Mutating a Minibinder Against a Winged Helix-Turn-Helix Regulator

The starting design was a 65-residue minibinder whose three helices lay against a winged helix-turn-helix transcriptional regulator from Eubacteriales, mostly along one long helix of that target. Nothing was measured in the laboratory: every structure and every effect was a computed prediction.

Starting design: MSEADQELDAQLSALLEANGVTSPDLARVMFRLARRRMRRRGLSRRQIRRFARASRRYIRRLEAQ

Target: MKKQTGDENEDFSDVQKRADNERIMSEYERIMSELNPNEKLIVEYLIKNKKIVNQEASSLTGLSPAQVRRVFVSLQQKQIIEAVGKSRGRFYQLAQSEL

Predicted complex (target, then binder):
């Protein structure tokens, strides 16, 4: 069997690309399912409002302030949000990142 | 661009739109998270690169609106 030298699009290459697509989408669907409902609410709020503080997240989710802190930690560990400011001036925003 | 690449873009767009990821800022965050997790789950450099290229096309389309 000879290697094809055309533009990167061989029939054999397309079979590999389709297998890649299946793996990529399977993993991404899994990642999308890892956000629990409270995390999604906070993220959706941030899309519209840019900033969130603990009291707002508590009101939004119905969680206690301690539970909200755990949700913020989870989102930070996932690098979805970042903290800005210190102590009582602290708020969270969507993480800015390289691409 | 191959048909497989076009199909990946369509599948990615459908998943993201179904989950409300229609802001460029949120999309960038979600794609960064996905790339890191895909690396940890053993996807190849080729697979991750194809994902990253599809992600940039999605973001460019959002920003063009």
């Amino acid at each position: 069997m000879k290697k094809q030298t055309g533009d990167e699009n061989e029939d054999f290459s397309d079979v590999q690309k389709r297998a890649d697509n299946e793996r990529i989408m399977s993993e991404y669907e899994r990642i999308m399912s890892e956000l629990n409902p409270n995390e999604k609410l906070i993220v959706e709020y941030l899309i519209k409002n840019k900033k969130i503080v603990n009291q707002e997240a508590s009101s939004l989710t119905g969680l206690s302030p301690a539970q909200v802190r755990r949700v913020f930690v989870s989102l930070q560990q996932k690098q979805i949000i970042e903290a800005v400011g210190k102590s009582r001036g602290r708020f969270y925003q969507l993480a800015q990142s390289e691409l | 661009m191959s048909e497989a690449d076009q199909e990946l873009d369509a599948q990615l767009s459908a998943l993201l739109e179904a989950n409300g990821v229609t802001s460029p800022d949120l999309a960038r965050v979600m794609f960064r998270l996905a790339r890191r997790r895909m690396r940890r789950r053993g996807l190849s450099r080729r697979q991750i690169r194809r994902f990253a290229r599809a992600s940039r096309r999605y973001i460019r389309r959002l920003e063009a609106q």

The binder's first helix ran from target K17 and R18 across a largely nonpolar strip formed by target I24, M25, Y28 and M32. Its second helix shared that strip, reached target I47 and I80, and presented arginines to target E27, E34 and E98. The third helix sat over target D20 and I24. All mutations were made in the binder, each variant being built on the current lead and compared with it.

The first variant combined E7Y and L12V. Binder E7 had formed a salt bridge with target R18, and L12 had rested against target M25 and Y28. Predicted binding held, and the starting design remained the lead. The tyrosine only grazed target N21, and the valine scarcely reached the leucine's former partners. New contacts with target M32 and K40 may have offset these losses.

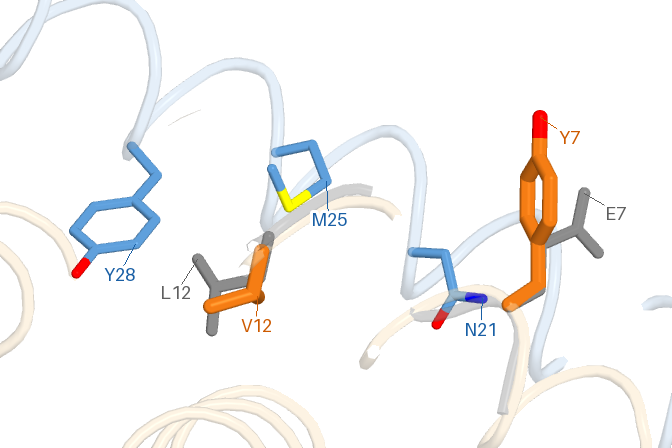
L12V and E7Y beside target N21, M25 and Y28, with old side chains in gray, new ones in orange and target residues in blue. Dashes in these pictures mark polar contacts in a single prediction; the description keeps to bonds found in a majority of the models.

S2I and L26Y replaced a serine that brushed target K17 and a leucine that lay against target I47. This variant brought no predicted gain or loss and was set aside. The isoleucine made a backbone hydrogen bond with target R18, while the tyrosine covered target V43 as well as I47. Extra contact at these sites was apparently worth little.

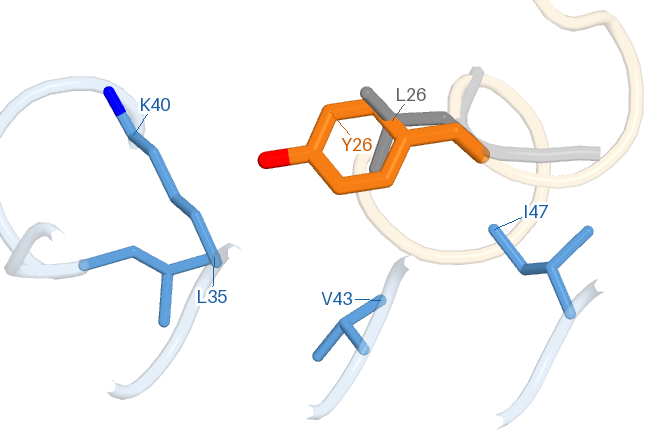
L26Y among target L35, K40, V43 and I47.

L8G removed a side chain nestled among target N21, I24 and M25. Taken on its own, the mutation appeared neutral for predicted binding, and it was not kept. Glycine retained only a trace of contact with target N21, but binder A4, N19 and V21 picked up contacts elsewhere, perhaps compensating for the missing leucine.

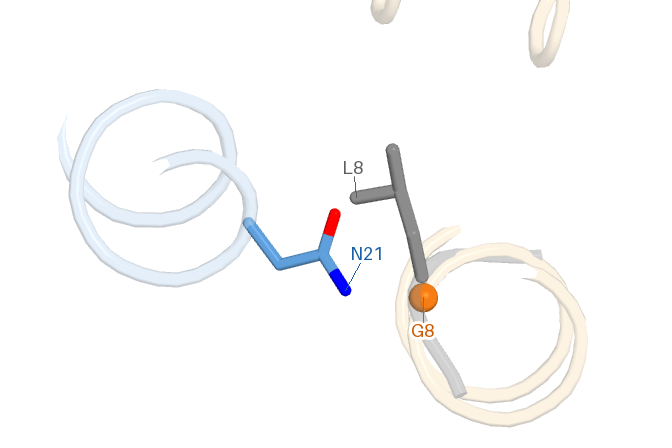
L8G next to target N21.

L15V and M30F changed a leucine that spanned target M25, Y28, E29 and M32 and a methionine that touched target M32 and L35. The result was predicted to be a better binder and became the current lead. The valine kept contact with target Y28, and the phenylalanine settled against target I31 and M32. Binder R37 also gained a salt bridge to target E27. A rigid aromatic ring may suit this nonpolar patch, although neither mutation was tested alone.

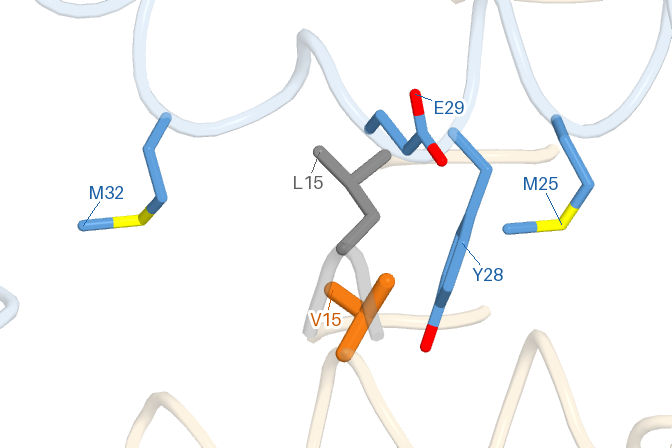
L15V facing target M25, Y28, E29 and M32.

D5Q and F51L came next. Binder D5 had paired with target K17, and F51 had leaned on target I24 and Y28. The modeled complex suggested that the mutations loosened binding, so they were discarded. The glutamine found no lasting partner. The leucine still reached the same target residues, but binder V15 and F31 lost touch with target Y28. Either the missing salt bridge or thinner packing around that tyrosine could have been responsible.

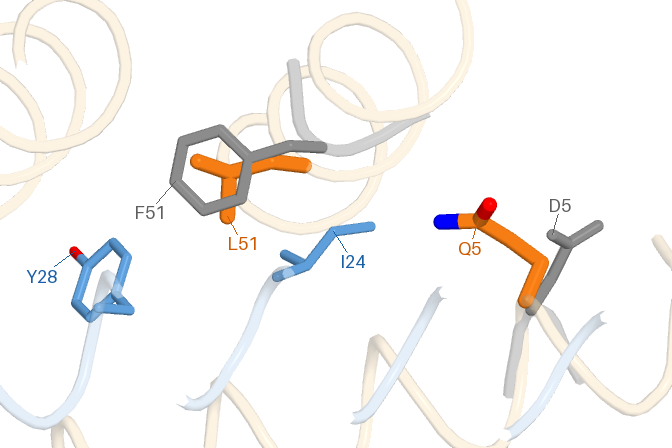
F51L and D5Q, shown with target I24 and Y28.

R36E and Q47K altered an arginine lying against target K78 and a glutamine that hydrogen-bonded to target D20 and touched target I24. Predicted binding worsened, and the lead stood. The lysine formed a salt bridge with target D20, whereas the glutamate made no stable contact. An added negative charge near the target's acidic E34 and E98 was a plausible cause, but the pairing left this unproven.

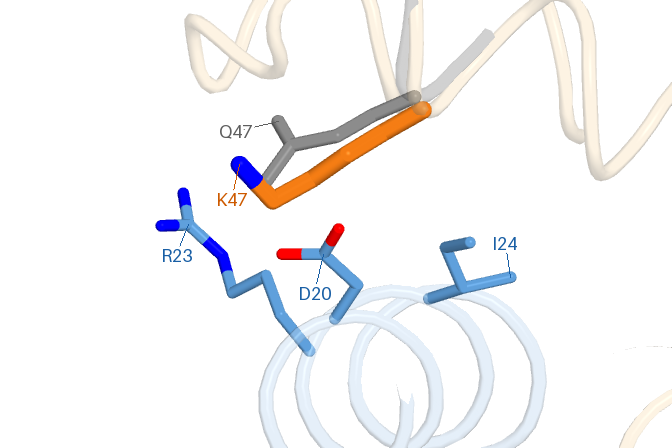
Q47K with target D20, R23 and I24.

L26W was paired with R40N. Binder L26 had contacted target I47 and L94, and R40 had formed a salt bridge with target E34. The variant was computed to neither gain nor lose, and was not carried forward. The tryptophan spread across target K40, V43, E44 and I47, while the asparagine had no steady partner. The effects may have canceled, or both may have been small.

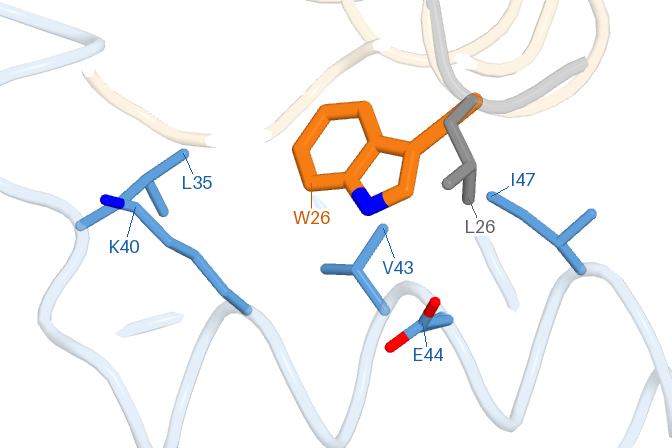
L26W alongside target L35, K40, V43, E44 and I47.

E7I and L33M replaced a glutamate that now only skimmed target R18 and N21 and a leucine resting on target I80. Taken together, they appeared to disfavor binding in the model and were dropped. The isoleucine remained marginal, and the methionine added contacts with target L35 and K78. These local changes did not explain the decline, though the loss of the salt bridge between binder R37 and target E27 may have contributed.

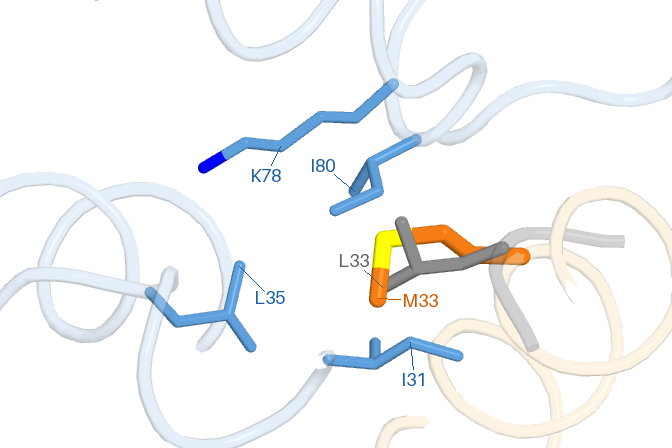
L33M surrounded by target I31, L35, K78 and I80.

F31G and R41N both fell in the second helix. Binder F31 had pressed against target Y28, while R41 had made a salt bridge with target E27 and a backbone hydrogen bond with target R23. The prediction was a poorer binder than the current lead, which was retained. Glycine lost the aromatic contact, and asparagine kept the backbone bond but offered target E27 a neutral hydrogen bond in place of the charge pair. Either loss could have mattered.

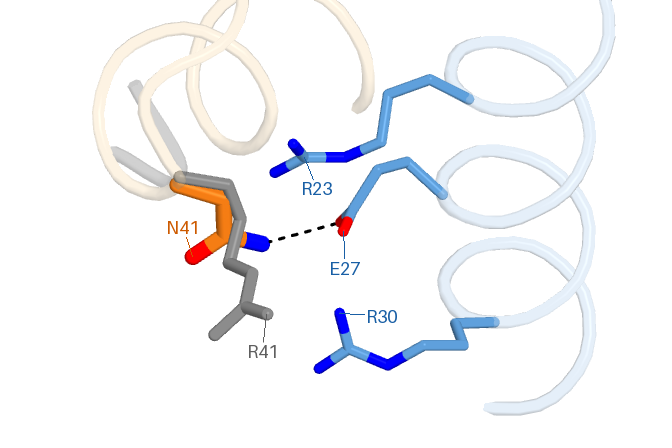
R41N, from the variant also carrying F31G, near target R23, E27 and R30.

L33R changed only the leucine that rested on target I80. The modeled complex suggested much tighter binding, and this variant became the current lead. The arginine preserved that contact, touched target I31, formed salt bridges with target E34 and E98, and hydrogen-bonded to the backbone of target K78. Arginine probably suited the site because its hydrocarbon stem could stand in for leucine while its charged tip reached polar groups that neither leucine nor methionine could satisfy.

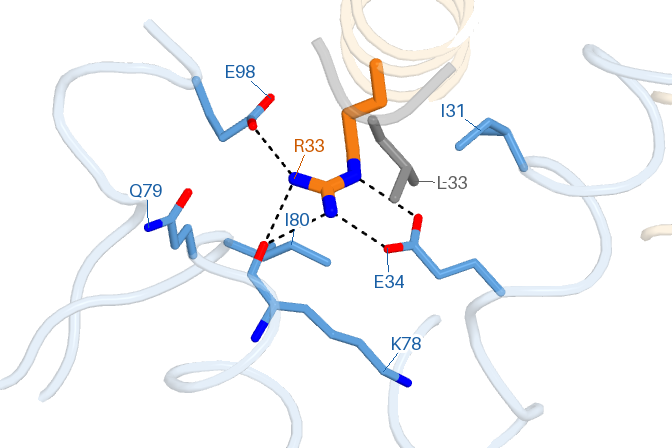
L33R with target I31, E34, K78, Q79, I80 and E98.

R33P then substituted proline for the arginine linking target E34, K78 and E98. Predicted binding worsened sharply, and the arginine stayed. Proline touched only target K78, with none of the former salt bridges or hydrogen bonding. Lacking a backbone amide hydrogen, it may also have disturbed the binder's second helix.

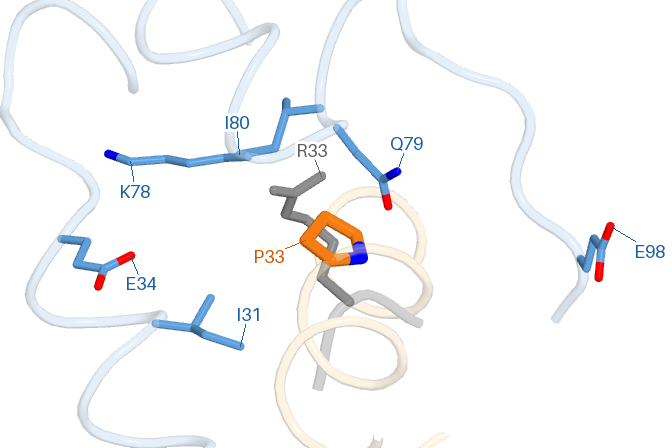
R33P amid target I31, E34, K78, Q79, I80 and E98.

L26T shortened a side chain that, in this lead, lay across target V43, E44 and I47. The variant showed no predicted gain or loss, so leucine remained. Threonine reached only target I47. Together with the tyrosine and tryptophan variants, this suggested that side-chain size mattered little at binder position 26.

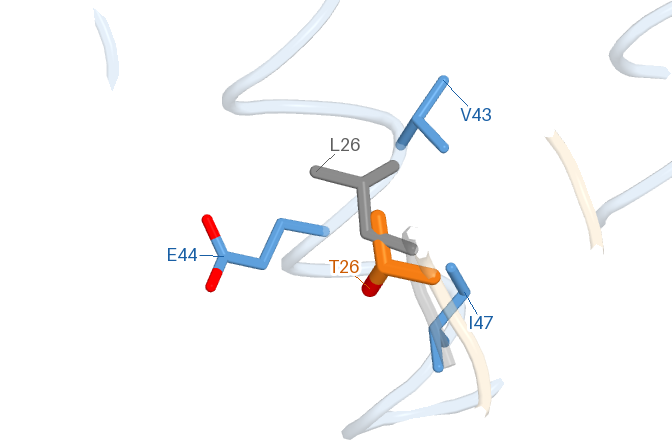
L26T opposite target V43, E44 and I47.

R41N was next made singly, replacing the arginine that engaged target E27 and R23. On its own, it appeared to strongly disfavor binding in the model and was rejected. As before, asparagine hydrogen-bonded to both target residues but could not form the salt bridge. Simply touching target E27 therefore seemed insufficient, and the charge and reach of arginine were probably what counted.

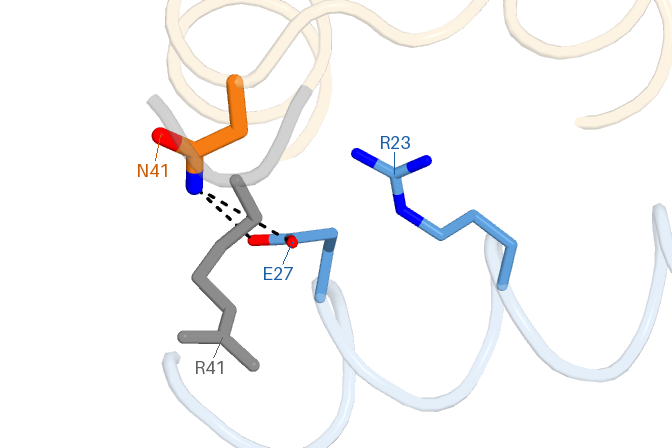
R41N beside target R23 and E27.

V21L lengthened a binder loop residue that sat against target M32. The result was predicted to be a far poorer binder than the current lead and was not adopted. Leucine still met target M32, but binder E3, F30 and A34 lost contacts with target R18, K40 and I31, respectively. The local contact did not explain so large an effect; the bulkier residue may have shifted the neighboring helices.

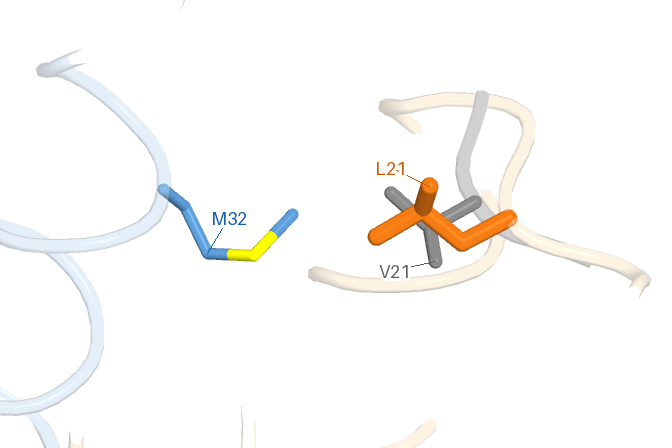
V21L next to target M32.

L26H was combined with R37Q. Binder L26 had covered target V43, E44 and I47, and R37 had lain along target R30 and I31 while forming a salt bridge with target E27. The modeled complex pointed to much looser binding, leaving the lead unchanged. Histidine retained only target I47, and glutamine only target I31. Since threonine at position 26 had given up the same contacts without penalty, the lost salt bridge was the likelier cause, though histidine could not be excluded.

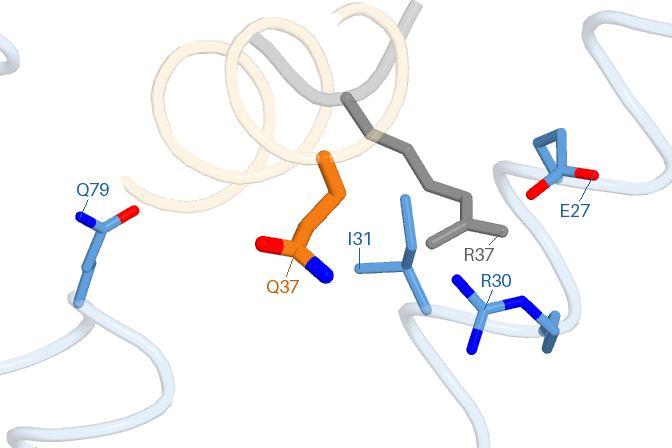
R37Q with target E27, R30, I31 and Q79.

L16A and R32K changed a leucine touching target M32 and an arginine hydrogen-bonded to the backbone of target E98. Predicted binding improved, and the variant became the current lead. The alanine only brushed target Y28 and M32, while the lysine hydrogen-bonded to the backbone of target S97 and L99. Lysine may have fitted the end of the target chain better, or alanine may have eased crowding; their contributions were not separated.

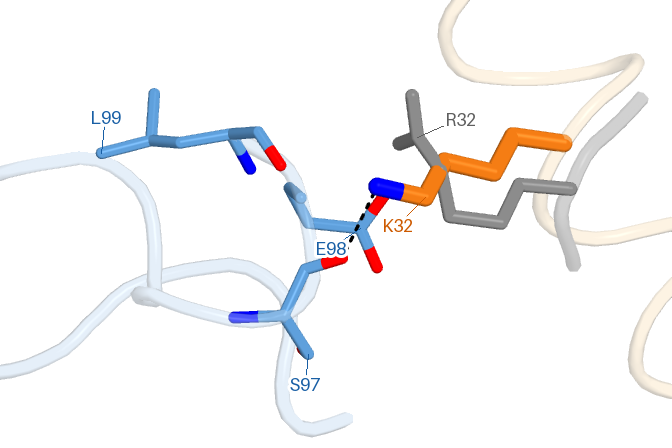
R32K near target S97, E98 and L99.

Q11E and R33L replaced a glutamine resting on target M25 and the arginine that engaged target E34, K78, I80 and E98. This variant was expected to bind far worse and was dropped. The glutamate kept the contact with target M25, but the leucine touched only target I80, and binder R36 also lost its salt bridge to target E98. Although Q11E may have played a part, the result mirrored the large gain from L33R alone.

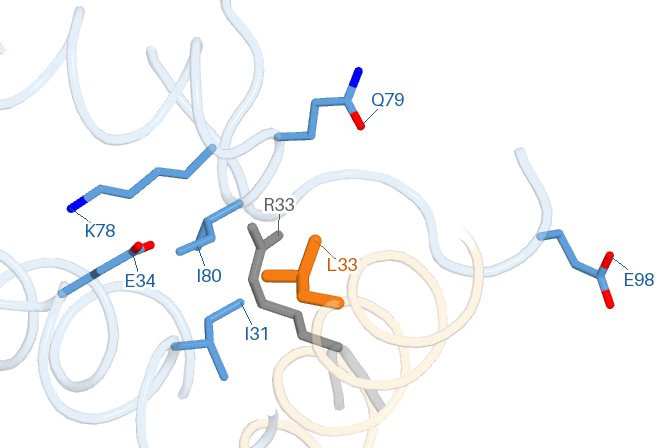
R33L among target I31, E34, K78, Q79, I80 and E98.

The best design overall thus carried L15V, L16A, M30F, R32K and L33R. Its interface was modeled with confidence, and it was predicted to bind far better than the starting design.

Final design: MSEADQELDAQLSAVAEANGVTSPDLARVFFKRARRRMRRRGLSRRQIRRFARASRRYIRRLEAQ

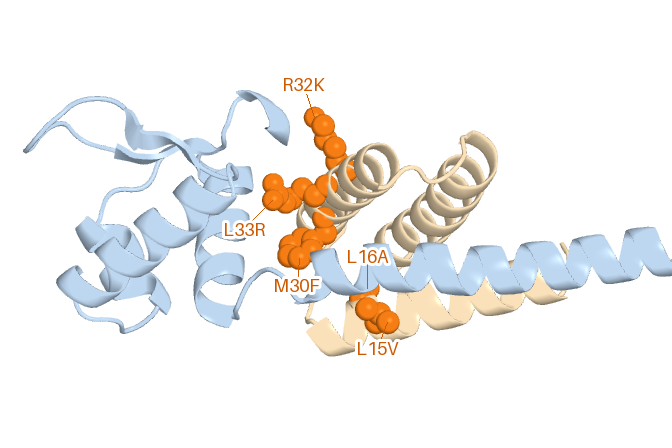
The final complex, with the target in pale blue, the binder in pale orange and side chains that differ from the start as orange spheres.

For this target, the predictions favored long, positively charged side chains on the binder's second helix. The clearest cases were binder R33, reaching target E34, E98 and the K78 backbone, and binder R41, paired with target E27. Binder R37 and R36 appeared to support this arrangement, though that evidence came from double mutations. Beside these charges, the favored designs covered target I24, Y28, I31 and M32 with nonpolar residues, including binder F30, F31 and F51. Smaller residues at binder positions 15 and 16 were favored in combination with F30 and K32, respectively.

Binder position 26 tolerated varied sizes, and position 8 even accepted glycine, with no predicted benefit in either case. The predictions argued against leucine or proline at binder position 33, asparagine at 41 and leucine in place of the compact loop valine at 21. Less certainly, they also disfavored removing the positive charge at binder positions 36 or 37, or stripping away the aromatic rings around target Y28.